Client: What surface does this nanobody cover on its target, the DUF4939 domain-containing protein from Salvator merianae?

Target: MRGCPEHAAGDHHPPMTSQEKPTPKLLLLPEKFDGSRDQLPAFLAQAQLYMQLRPEDFPSDHVKVAFLIGHLTGPAAKWAMPYLLQPSPLLANLNGFMQAMRETWGDPVQAETANRQVR

Starting nanobody: EVQLVESGGGVVQPGGSLRLSCVASRIDFGDSFVAWYRQTPGNQRDWLATILSFGIKIYADSVKGRFTVSRDNAKNTVYLQMNSLRPEDTALYYCRDSDRGYWGQGTLVTVSS

Backbone model:
């Protein structure tokens, strides 16, 4: 199998390119999230972008949530462990899991300010 | 050059078991995001299982309870243990290092009486 997604519809010069060089690990994804509150919005945005750009690697919310957990470290990783040990329904719900992260690590002051500015 | 090599495929009776292996060269799997897929003729590939850091293992509903993914970092290998095999499990099975984007070339599993 060539890794070319089926949604590339061109019949022009099909890019049958396979990468010969080692691909650097995830140029778009930041370093792992450790629980720093001011880094949470950037972490989630970049993780969502990464997953949207590689749909064949993320066939379900289960895989997407597992990917997020795999990119946690320090206090964030310790917080996430109960979801794995007593399987939570949130393992199958990306939006719910991200909301749980925002409730745990989000900045209440920034959320309050952003709501006022949207008005 | 980085290669992922699957092995352990073959012909087995319904209800039987096989263990597939995926060995990496020139990289260490470590805790990387490794997944198993399968493809039948005329169909798109199906995701089966993923293993991640911290021992996280996620399965597709179609194989949950029958398949188990695992890794042995000393051998730089990821496994797929397939139990209670059915004729519909007949397919070409691939591993993928999803962190780095590498695919293996696949190993054929045929389940028939």
């Amino acid at each position: 199998m060539r890794g070319c997604p089926e949604h590339a519809a061109g019949d022009h010069h099909p890019p049958m390119t396979s990468q010969e060089k080692p691909t650097p690990k995830l140029l778009l994804l930041p370093e792992k999230f450790d629980g720093s509150r001011d880094q949470l919005p950037a972490f989630l945005a970049q993780a969502q972008l990464y997953m949207q750009l590689r749909p064949e690697d993320f066939p379900s919310d289960h895989v997407k949530v597992a990917f997020l957990i795999g990119h946690l470290t320090g206090p964030a990783a310790k917080w996430a462990m109960p979801y794995l040990l007593q399987p939570s329904p949130l393992l199958a719900n990306l939006n719910g899991f991200m909301q749980a992260m925002r409730e745990t690590w989000g900045d209440p002051v920034q959320a309050e300010t952003a709501n006022r500015q949207v008005r | 050059e980085v290669q992922l090599v699957e092995s352990g495929g073959g012909v087995v009776q319904p209800g039987g078991s096989l263990r597939l292996s995926c060995v990496a060269s020139r990289i260490d799997f470590g805790d990387s995001f490794v997944a198993w897929y399968r493809q039948t003729p005329g169909n798109q590939r199906d995701w089966l299982a993923t293993i991640l850091s911290f021992g996280i293992k996620i399965y597709a509903d179609s194989v949950k309870g029958r398949f188990t993914v695992s890794r042995d970092n000393a051998k730089n290998t990821v496994y797929l243990q397939m139990n209670s095999l059915r004729p519909e499990d007949t397919a070409l099975y691939y591993c993928r290092d999803s962190d780095r984007g590498y695919w293996g070339q696949g190993t054929l599993v045929t389940v028939s009486s």

Consultant: A largely helical, hydrophobic patch, from the target's Phe58 and Val63 to Met81 and Leu84, with acidic Glu56 and Asp57 at one edge. Numbering is sequential along each chain, not by an antibody scheme. Nothing here is made or tested; structures and binding effects alike are predictions.

Client: The binder's Ser98, in CDR3, sits against the target's Asp57 and hydrogen-bonds to it. How would serine 98 to phenylalanine change engagement?

Consultant: It greatly weakens predicted engagement, and no reliable binding pose emerges. The ring cannot replace the hydroxyl's hydrogen bond and may crowd the aspartate.

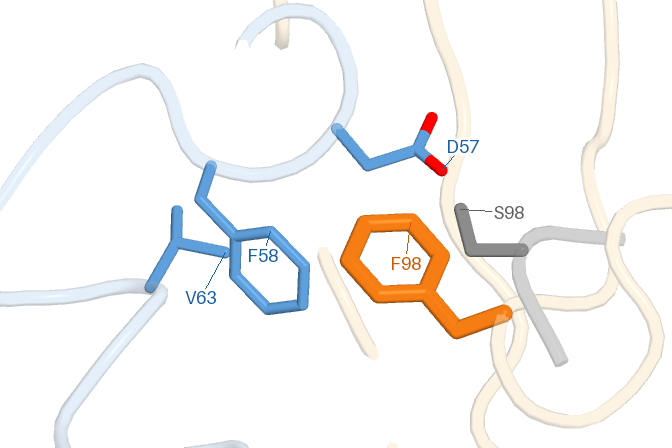
Serine 98 to phenylalanine near the target's Asp57, Phe58 and Val63, with the old side chain gray, the new orange and target residues blue. Throughout, dashed lines are the polar contacts of just the one model drawn; the discussion ignores those that don't recur across predictions.

Client: Does serine 98 to leucine, at that same Asp57 contact, favour or disfavour binding?

Consultant: It strongly disfavours predicted binding, again leaving the pose uncertain. A greasy side chain probably suits this charged neighbour poorly, aromatic or not.

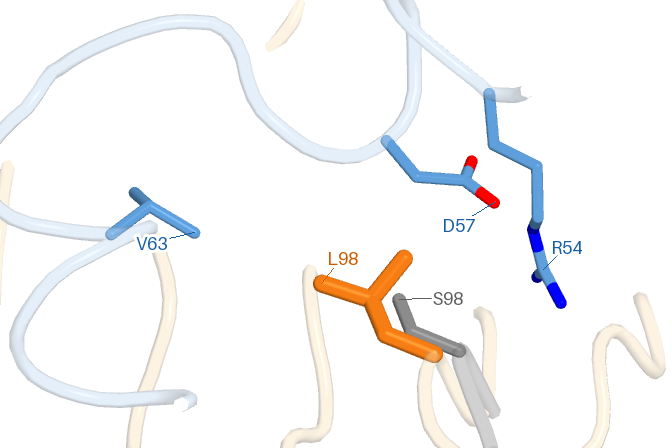
Serine 98 to leucine near the target's Arg54, Asp57 and Val63.

Client: The binder's Ser53 only grazes the target's Gly70. Would serine 53 to alanine, with serine 98 to threonine, help or hurt?

Consultant: Hurt, badly, in the prediction, with no dependable pose. Threonine keeps a hydroxyl, so its extra methyl may not fit, but either change could be responsible. The starting design remains the baseline.

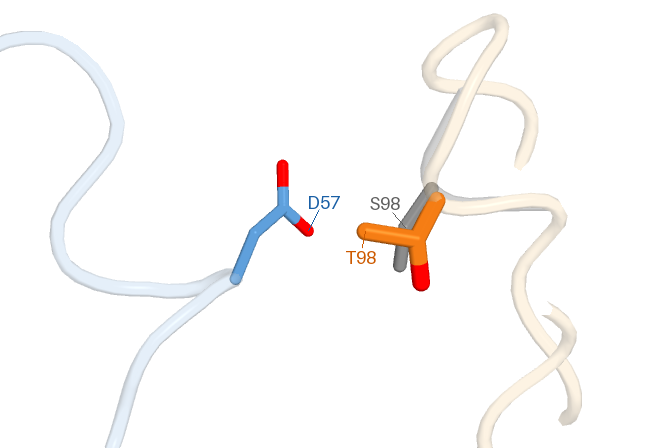
Serine 98 to threonine beside the target's Asp57, with the variant laid onto the earlier design's pose.

Client: The binder's Phe54, in CDR2, rests on the target's Met81. Claim: the phenylalanine 54 to tyrosine variant and the baseline bind about equally. True or false?

Consultant: False; the variant is predicted to bind better and becomes the baseline. In a shifted pose, the ring keeps Met81 and adds Gly70, and the residue hydrogen-bonds to the backbone of the target's Leu72. The added hydroxyl likely provides a polar anchor without sacrificing packing.

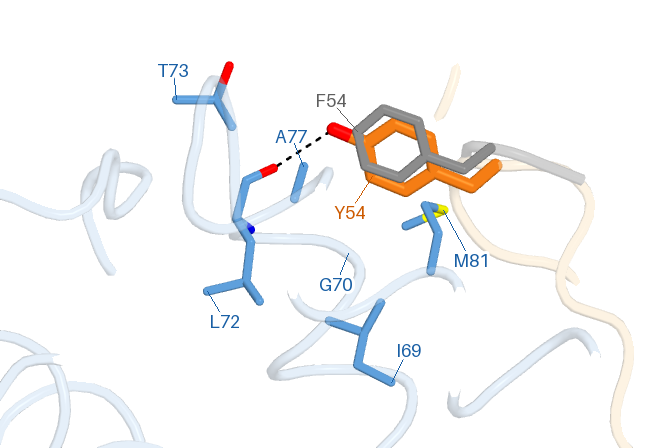
Phenylalanine 54 to tyrosine near the target's Gly70, Leu72 and Met81.

Client: The binder's Asp99 touches the target's Leu29, and its backbone hydrogen-bonds to Tyr50. Would the aspartate 99 to tyrosine variant outcompete the baseline?

Consultant: Plausibly it would, on the prediction, so Tyr99 is kept. The pose moves, the hydrogen bond disappears, the Leu29 contact stays, and the binder's Phe33 gains the target's Asp57. A ring is probably a better neighbour for leucine than a carboxylate is.

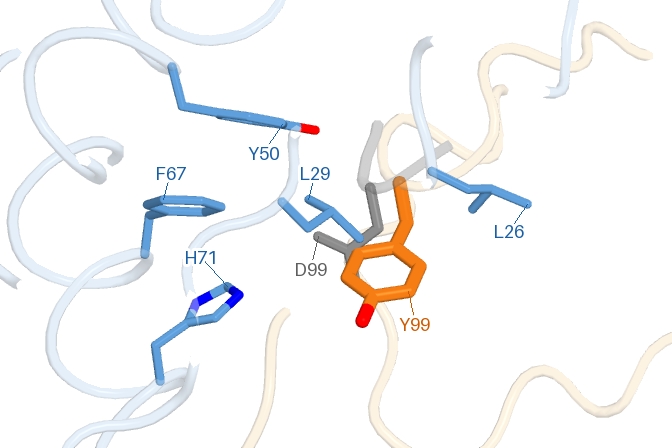
Aspartate 99 to tyrosine near the target's Leu26, Leu29 and Tyr50.

Client: The binder's Leu52 lies against the target's Ala66 and Phe67. What would leucine 52 to tryptophan do to engagement?

Consultant: Weaken it sharply, as modelled. Tryptophan reaches the target's Ala66, Ile69, Gly70 and Leu84 but leaves Phe67. The pose shifts, the binder's Phe33 loses the target's Asp57, Phe58 and Val63, and the binder's Arg96 approaches the like-charged target Arg54. The large ring seems to buy its own contacts at Phe33's expense.

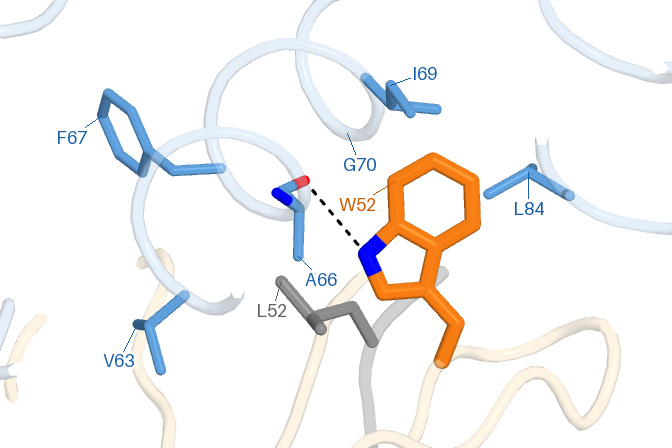
Leucine 52 to tryptophan near the target's Ala66, Phe67, Ile69 and Leu84.

Client: The binder's Gly55 has no lasting contact, while its Ile58 meets the target's His62, Val63 and Ala66. Does glycine 55 to aspartate, with isoleucine 58 to valine, favour or disfavour binding?

Consultant: The pair favours predicted binding, and both enter the baseline. Asp55 finds no regular partner, and Val58 keeps His62 and Val63 but loses Ala66. These contacts don't explain the gain, and neither change can be credited alone.

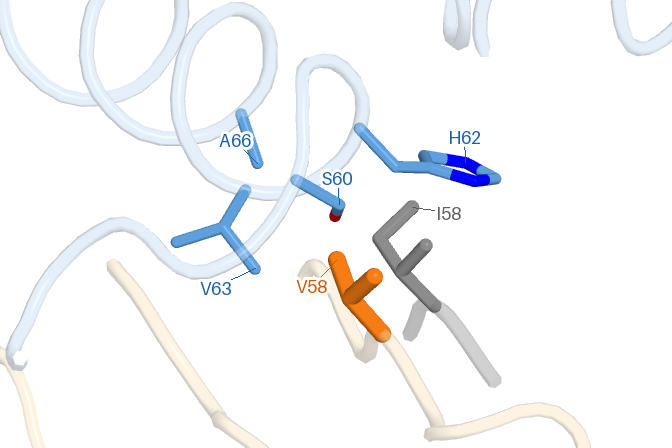
Isoleucine 58 to valine near the target's His62, Val63 and Ala66.

Client: The binder's Ser53 now sits on the target's Gly70. Would serine 53 to arginine help or hurt?

Consultant: Neither, really, in the prediction, so serine stays. Arginine touches Gly70 and hydrogen-bonds to its backbone, but also lies against the target's Lys32. Repulsion between the positive charges may cancel the gain.

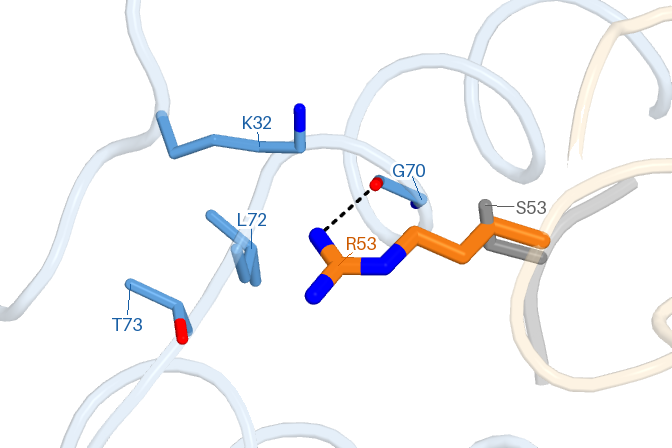
Serine 53 to arginine near the target's Lys32 and Gly70.

Client: The binder's Asp28, in CDR1, has no consistent partner. The aspartate 28 to threonine variant binds about as well as the baseline: true or false?

Consultant: True, as computed, and the baseline stands. The pose shifts, but threonine finds no partner either, so the position probably matters little.

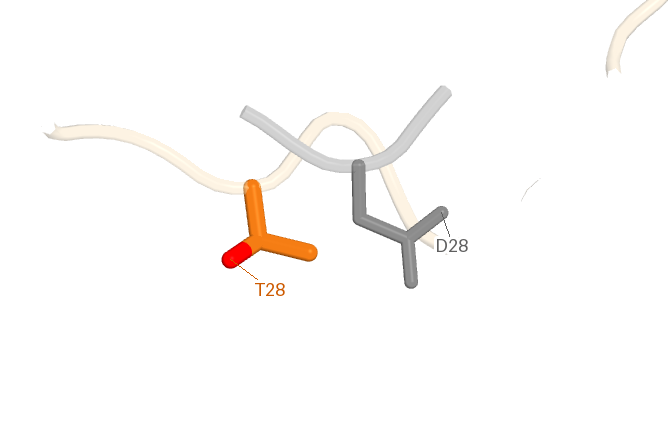
Aspartate 28 to threonine, with no target residue close enough to draw.

Client: The binder's Tyr99 leans on the target's Leu29. Would the reversal, tyrosine 99 to aspartate, outcompete the baseline?

Consultant: No, it is predicted to lose, so tyrosine stays. In an altered pose, aspartate touches Leu29 and regains the backbone hydrogen bond to the target's Tyr50. That bond apparently counts for less than having a ring here.

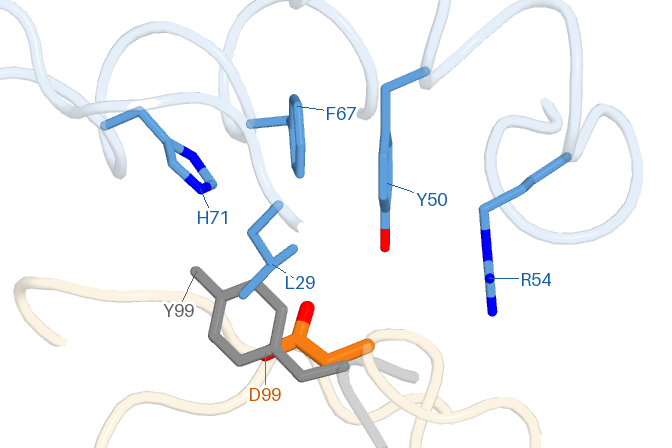
Tyrosine 99 to aspartate near the target's Leu29 and Tyr50.

Client: How would serine 53 to histidine, at the contact with the target's Gly70, affect engagement?

Consultant: It leaves predicted engagement about unchanged and isn't kept. Histidine simply rests on Gly70, as serine does, suggesting spare room but little to gain from filling it.

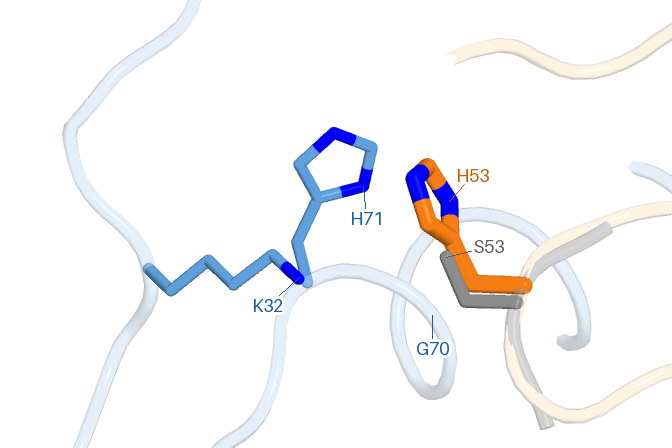
Serine 53 to histidine near the target's Lys32, Gly70 and His71.

Client: Does leucine 52 to isoleucine, against the target's Ala66 and Phe67, favour or disfavour binding?

Consultant: Neither, by the prediction, so leucine remains. Isoleucine keeps both contacts despite a shifted pose. With tryptophan's result, this suggests that size matters more here than branching.

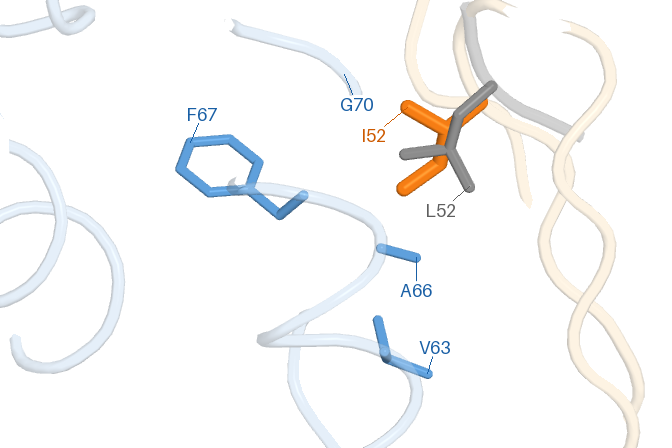
Leucine 52 to isoleucine near the target's Ala66 and Phe67.

Client: The binder's Arg100 has no stable contact, and its Ser53 touches the target's Gly70. Would serine 53 to arginine, plus arginine 100 to tyrosine, help or hurt?

Consultant: Neither, really; predicted binding is similar and the baseline holds. With the pose shifted, Arg53 hydrogen-bonds to the backbones of the target's Gly70 and Leu72 but still abuts Lys32, perhaps the same trade-off as before. Tyr100 merely brushes the target's Lys25.

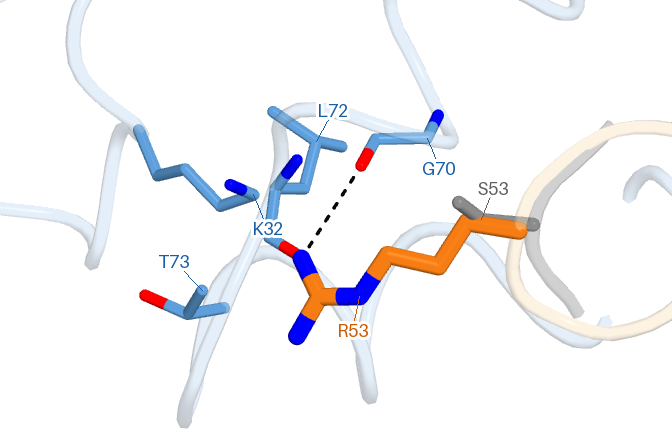
Serine 53 to arginine near the target's Lys32, Gly70 and Leu72.

Client: Like Arg100, the binder's Gly101 makes no steady contact. Claim: arginine 100 to tyrosine, with glycine 101 to aspartate, binds about as well as the baseline. True or false?

Consultant: True, in the model, and neither is adopted. Tyr100 skims the target's Lys25 and Asp101 lies against it. The opposite charges form no salt bridge, and such peripheral contact probably adds little.

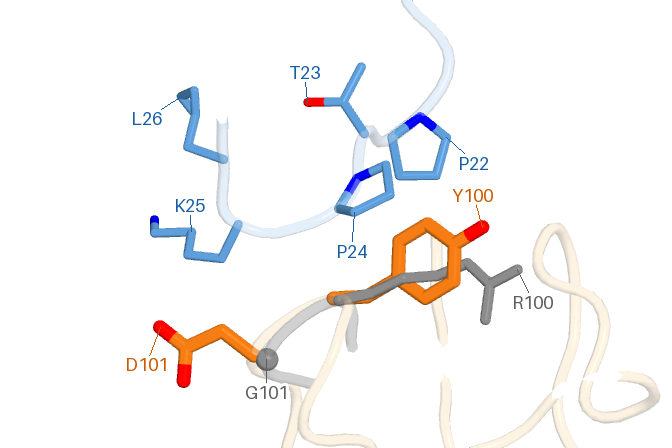
Arginine 100 to tyrosine and glycine 101 to aspartate near the target's Pro24, Lys25 and Leu26.

Client: The binder's Ser98 hydrogen-bonds to the target's Asp57 and, through backbone, to Arg54, while its Tyr99 touches the target's Leu29. Would serine 98 to phenylalanine, with tyrosine 99 to arginine, outcompete the baseline?

Consultant: No, it is expected to lose heavily. Phe98 contacts the target's Asp57 and Phe58 without either hydrogen bond, and Arg99 meets Leu26 instead of Leu29. The pose shifts, and the binder's Phe33 trades the target's Phe58 for Gly70 and His71. Phe98 is a likely culprit, given its earlier result alone, but Arg99 may contribute.

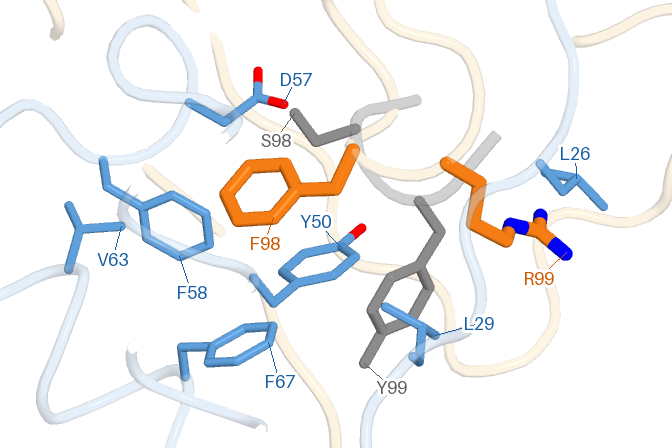
Serine 98 to phenylalanine and tyrosine 99 to arginine near the target's Leu26, Leu29, Asp57 and Phe58.

Client: The binder's Tyr54 covers the target's Ile69, Gly70 and Met81 and hydrogen-bonds to Leu72's backbone. How would tyrosine 54 to threonine change engagement?

Consultant: It greatly weakens predicted engagement. Threonine hardly reaches Gly70 and loses the rest. In the shifted pose the binder's Ser53 leaves Gly70, though its Arg96 gains packing against the target's Asp57. A hydroxyl seems of little use without the ring that packs and positions it.

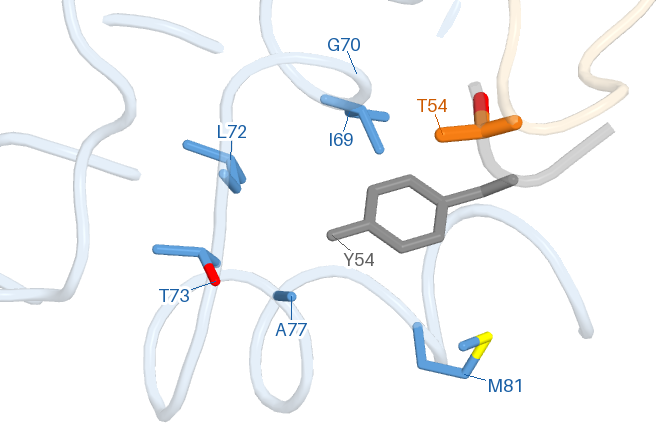
Tyrosine 54 to threonine near the target's Ile69, Gly70, Leu72 and Met81.

Client: Which design is best overall?

Consultant: The one carrying phenylalanine 54 to tyrosine, glycine 55 to aspartate, isoleucine 58 to valine and aspartate 99 to tyrosine. It is predicted to bind far better than the start, with a confidently modelled interface.

Final nanobody: EVQLVESGGGVVQPGGSLRLSCVASRIDFGDSFVAWYRQTPGNQRDWLATILSYDIKVYADSVKGRFTVSRDNAKNTVYLQMNSLRPEDTALYYCRDSYRGYWGQGTLVTVSS

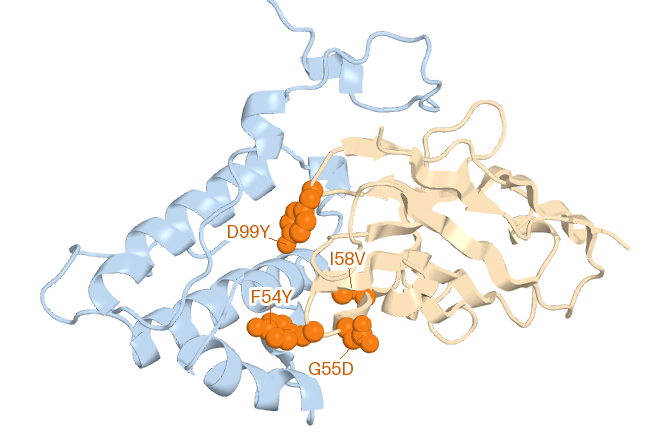
The final complex, with the target pale blue, the binder pale orange and side chains that differ from the start as orange spheres.

Client: So what does this target want from a binder?

Consultant: The predictions favour hydrophobic cover with a few well-placed polar groups. Binder position 54 suits tyrosine, spanning the target's Ile69, Gly70 and Met81 and bonding to Leu72's backbone. Position 52 suits leucine or isoleucine over the target's Ala66 and Phe67, and 99 prefers tyrosine to aspartate beside Leu29. At the acidic edge, 98 favours small, polar serine against Asp57.

The binder's Phe33, Trp47, Ile56 and Val58 complete the hydrophobic cover, its Arg96 forms salt bridges with the target's Glu56 and Asp57, and its Tyr37 hydrogen-bonds to Glu56's backbone, though none is varied alone. The alternatives tried at binder positions 28, 53, 100 and 101 offer no gain. The predictions argue against bulky hydrophobic residues at 98, tryptophan at 52 and losing the ring at 54.